Editing a nanobody against 6-carboxy-5,6,7,8-tetrahydropterin synthase

The target is bacterial 6-carboxy-5,6,7,8-tetrahydropterin synthase: MKLEVYREVQFSSAHRLRNYRGKCENLHGHNWRVRLFVTREKLDETGFVMDFKVLDAVLKDIMELLDHKDLNSLKEFETVNPTAENIALLVFRLAEEKISVIDKEAKVSKVCVWESDKSCAIVEA

The starting nanobody, numbered sequentially along its chain: EVQLQASGGGLVQAGGSLRLSCAASRSISNVFLMGWYRQAPGKQRELVASIIRDDVTYYPDSVKGRFAISRDNAENTVYLQMNSLKPEDTAVYYCNTASSSSRQFWGQGTQVTVSS

None of these binders has been made or tested; all structures and outcomes are computed predictions.

1. Problem: Say we engineer N30->S, V31->L and A98->L into the binder. Gain, loss, or no real change in binding? Solution: No real change is predicted. Binder positions 30 and 31 make no lasting contact before or after. In CDR3, A98 only grazes target V101, while the longer leucine rests against target K98 and V101. The added contact brings the trio no net benefit, so the starting design remains the parent, the design we edit next.

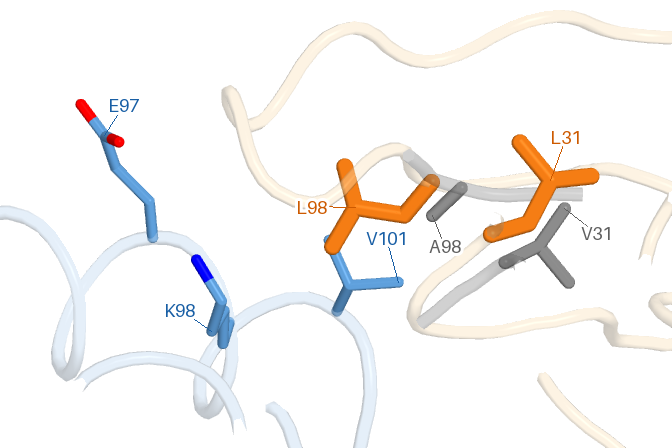
A98->L and V31->L with target E97, K98 and V101; old side chains are gray, new ones orange and target residues blue. Throughout, dashed lines are the polar contacts of just the one model drawn; the discussion ignores those that don't recur across predictions.

2. Problem: If Y58->F is made, does binding suffer? Solution: Yes, predicted binding suffers badly. Binder Y58, in CDR2, lies against target I102 and D103 and hydrogen-bonds to D103. Phenylalanine lacks only the hydroxyl, yet the variant cannot be placed reliably on the target, suggesting that this bond is an anchor.

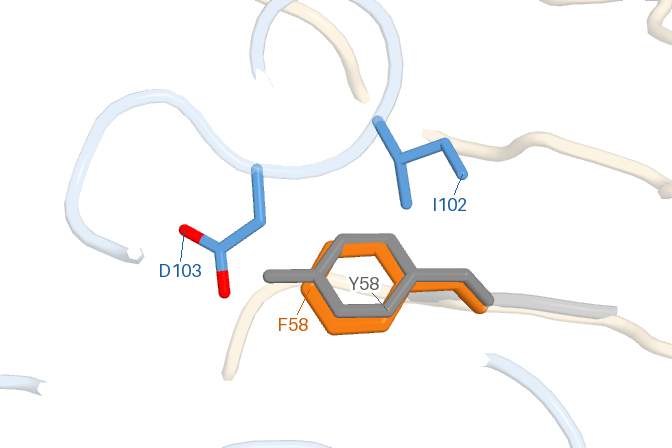
Y58->F overlaid on the parent's pose, with target I102 and D103.

3. Problem: Is the variant with F32->Y, Y58->F and S100->T an upgrade or a downgrade? Solution: A steep predicted downgrade. In the parent, CDR1's F32 nestles among target V58, D61, K98 and I102, while CDR3's S100 hydrogen-bonds to target D61 and K98. The variant has no dependable binding mode. Y58->F alone could explain that, so its companions cannot be judged.

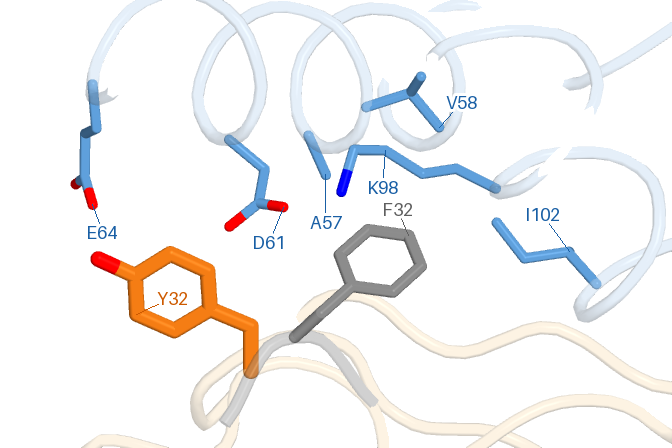
F32->Y overlaid on the parent's pose, with target V58, D61, K98 and I102.

4. Problem: After I52->L, does binding go down? Solution: No, it is predicted to go up instead. In CDR2, I52 touches target A57 and I102, whereas leucine keeps only A57. The contacts do not explain the gain, though leucine's shape may fit better. This variant becomes the parent.

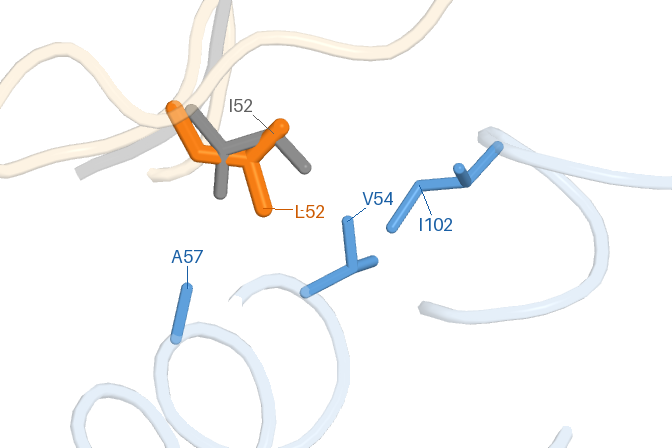
I52->L with target V54, A57 and I102.

5. Problem: Is L52->K neutral as far as binding goes? Solution: No, it is modelled as highly detrimental. Binder L52 sits against target A57, and with lysine no convincing complex emerges. Burying a charge beside this nonpolar patch is probably costly.

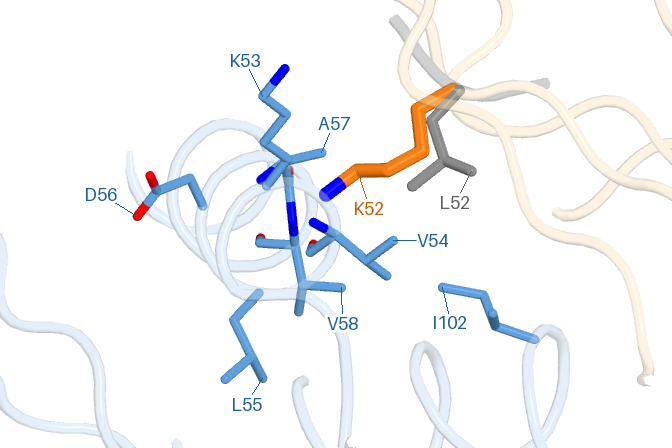
L52->K overlaid on the parent's pose, with target V54, A57, V58 and I102.

6. Problem: Does T57->Y rate as positive, negative or null for affinity? Solution: Negative, by prediction. In CDR2, T57 brushes target V54, while tyrosine finds no stable partner. Binder L52 and R53 gain packing, but framework K64 loses its salt bridge to target D44, so the harm may be indirect. The parent keeps threonine.

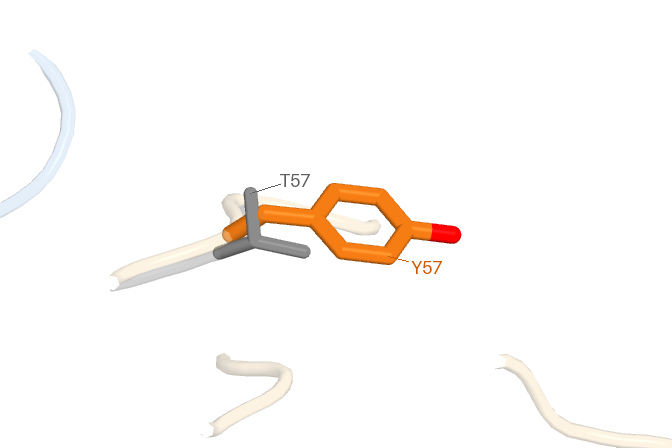
T57->Y, with no target residue near enough to draw.

7. Problem: Say we introduce F32->L, L33->I and L52->M. Gain, loss, or no real change? Solution: A large computed loss. The parent's three side chains together cover target A57, V58, V101 and I102, and the variant finds no reliable placement. All three replacements are hydrophobic, which suggests that shape matters too, but this step singles out no edit.

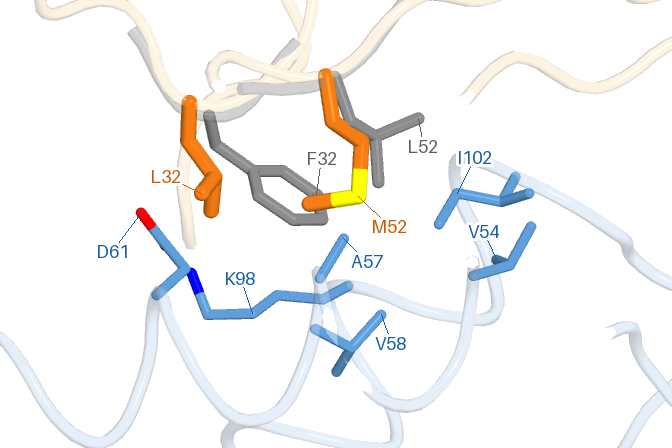
F32->L and L52->M overlaid on the parent's pose, with target A57, V58 and I102.

8. Problem: If A98->L is made alone, does binding suffer? Solution: No, it is expected to hold steady. Leucine again turns a glancing touch into packing against target K98 and V101. Meanwhile, binder V56 loses target A57 and binder Q104 loses target V101, perhaps cancelling the benefit. The parent keeps alanine.

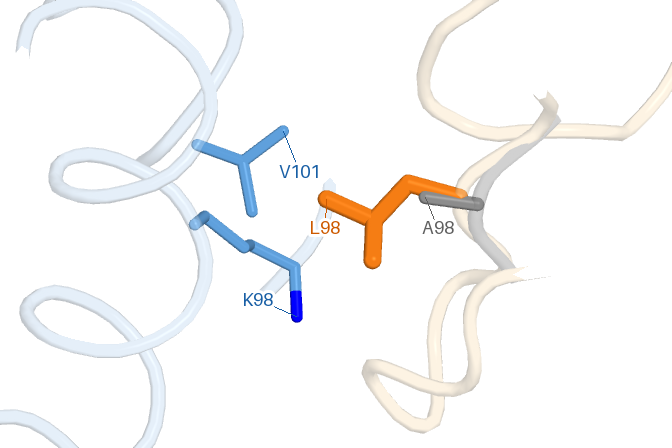
A98->L with target K98 and V101.

9. Problem: Is the L52->V variant an upgrade or a downgrade? Solution: A severe predicted downgrade, with no trustworthy bound structure. Valine is a carbon smaller than leucine and isoleucine, and may be too short to reach target A57 as both of those do.

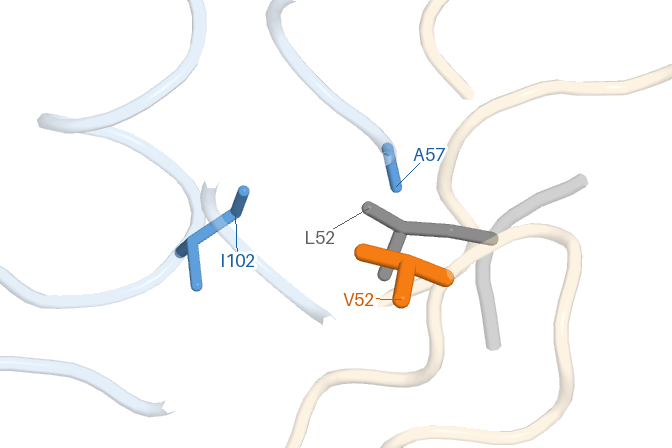
L52->V with target A57 and I102.

10. Problem: After D54->Y, S101->Y and S102->N, does binding go down? Solution: No, modelled binding rises. In CDR2, Y54 trades aspartate's salt bridge with target K60 for packing on that lysine and a hydrogen bond to target E64. In CDR3, S101 only skims target E97, whereas Y101 reaches target L65 and E76 and hydrogen-bonds to the latter. Binder N102 keeps serine's contact with target E97 and adds hydrogen bonds to target E97, K98 and the L94 backbone. Longer side chains with polar tips seem to suit this charged surface, though the credit cannot be divided. All three edits enter the parent.

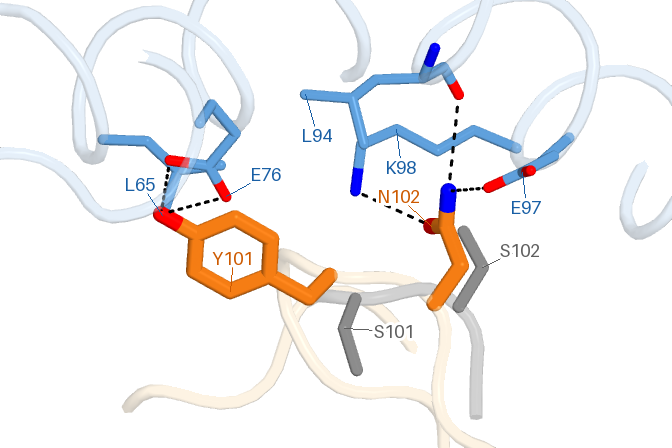
S102->N and S101->Y with target L65, E76, L94, E97 and K98.

11. Problem: Is F32->L by itself a neutral change? Solution: No, it is predicted to be very harmful. Binder F32 spans target V58, D61, K98 and I102, and with leucine the binder's placement becomes uncertain. The broad, flat ring probably fills a space that leucine cannot.

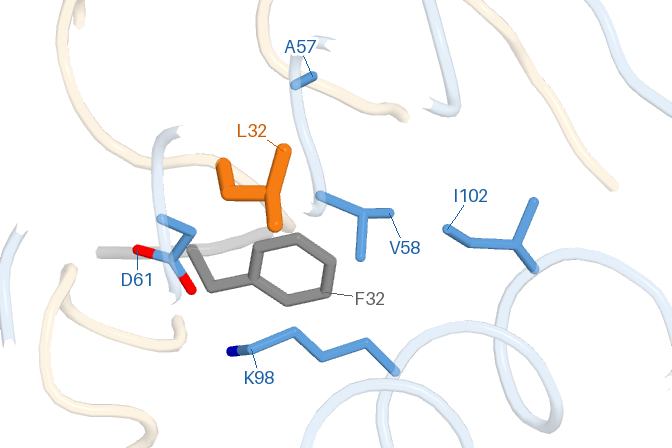
F32->L with target A57, V58, D61, K98 and I102.

12. Problem: On the current parent, is A98->L positive, negative or null for affinity? Solution: Positive, as computed. Alanine here has no lasting contact, while leucine meets target K98 and V101, and binder L33 gains target I102. This comes despite lost hydrogen bonds from binder Y37 to the target V101 backbone and from binder Y101 to target E76. The edit makes no real difference in step 8, so its value apparently depends on the step 10 edits. It joins the parent.

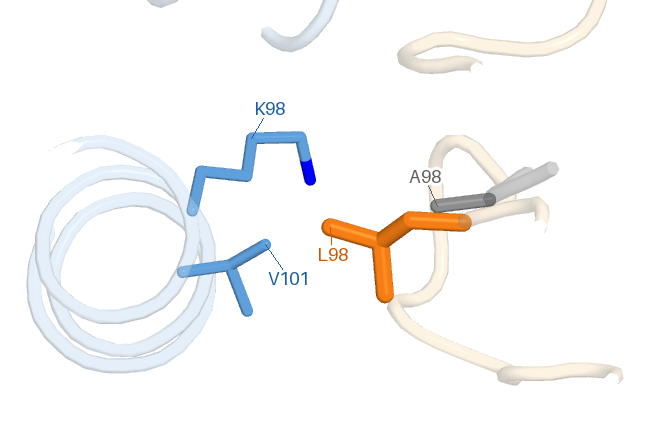
A98->L beside target K98 and V101.

13. Problem: Say we put in N102->Y. Gain, loss, or no real change? Solution: A heavy predicted loss. Binder N102 touches target E97 and hydrogen-bonds to target K98 and the L94 backbone. Tyrosine keeps none of this, and nearby binder S100 loses its hold on target D61, L65 and K98. The bulky ring may displace this stretch of CDR3.

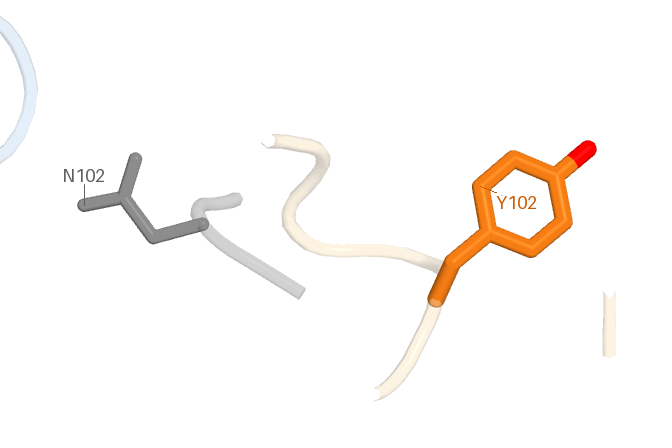
N102->Y with the parent overlaid on the new pose and no target residue near enough to draw.

14. Problem: If R53->K, Y101->H and N102->R are made, does binding suffer? Solution: Yes, modelled binding drops sharply. In CDR2, lysine preserves arginine's salt bridges to target D61 and E64. Binder H101 and R102, however, lose their predecessors' contacts, and binder S100 lets go of target D61 and L65. That points toward the CDR3 edits without isolating either.

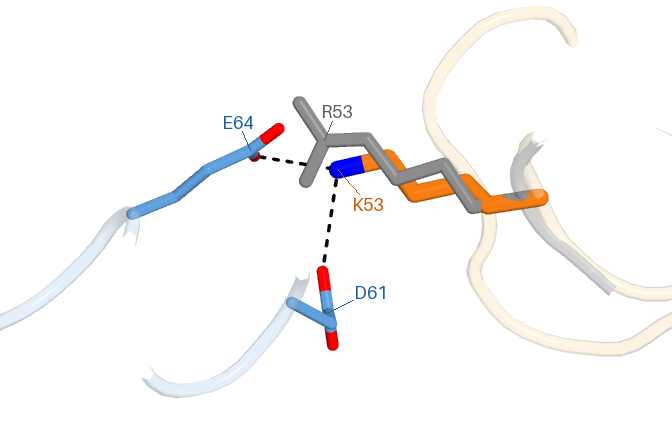
R53->K with target D61 and E64.

15. Problem: Is the variant with F32->M, Y58->F and N102->E an upgrade or a downgrade? Solution: A major predicted downgrade, with no credible complex. The binder gives up the ring against target V58, the hydroxyl bonded to target D103 and the amide beside target L94. Each could matter, but Y58->F is already enough in step 2.

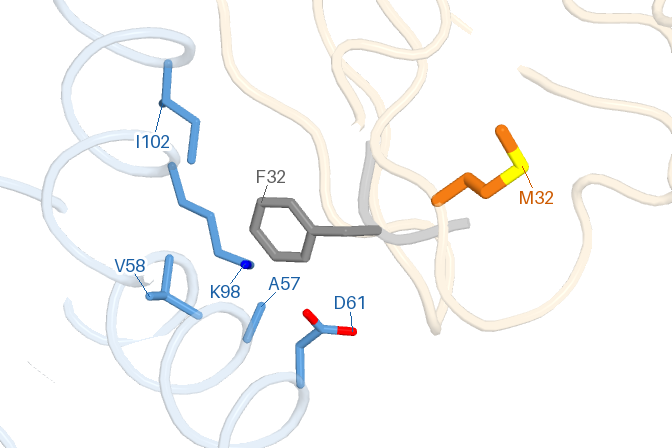
F32->M overlaid on the parent's pose, with target V58, D61, K98 and I102.

The best design is the parent from step 12, carrying I52->L, D54->Y, A98->L, S101->Y and S102->N. Its interface is modelled with confidence, and its predicted binding is far better than the starting design's.

Its sequence: EVQLQASGGGLVQAGGSLRLSCAASRSISNVFLMGWYRQAPGKQRELVASILRYDVTYYPDSVKGRFAISRDNAENTVYLQMNSLKPEDTAVYYCNTLSSYNRQFWGQGTQVTVSS

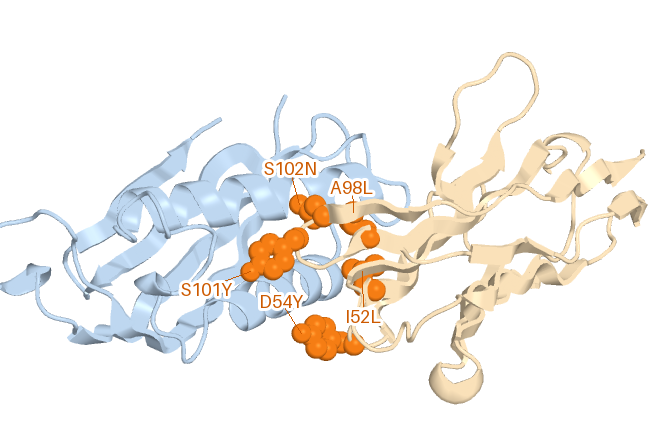
The final complex, with the target pale blue, the binder pale orange and side chains that differ from the start as orange spheres.

So what does this target want? The predictions favor closely fitted hydrophobic side chains over its helical residues A57, V58, V101 and I102. In the binder, that means phenylalanine at 32, leucine at 52 and, once Y54, Y101 and N102 are present, leucine at 98, with L33 and V56 packing alongside.

Around that core, they favor polar partners. Binder Y58 offers its hydroxyl to target D103, and binder R53 sets a positive charge against target D61 and E64. Tyrosines at binder 54 and 101 extend the contact surface, while compact S100 and N102 hold CDR3 to the target through hydrogen bonds.

The predictions disfavor removing the hydroxyl at binder 58, replacing the ring at 32, shortening or charging 52, and putting a bulky ring at 57 or 102. Even a conservative swap can be costly at this interface, and an edit that looks neutral deserves another try once its neighbors change.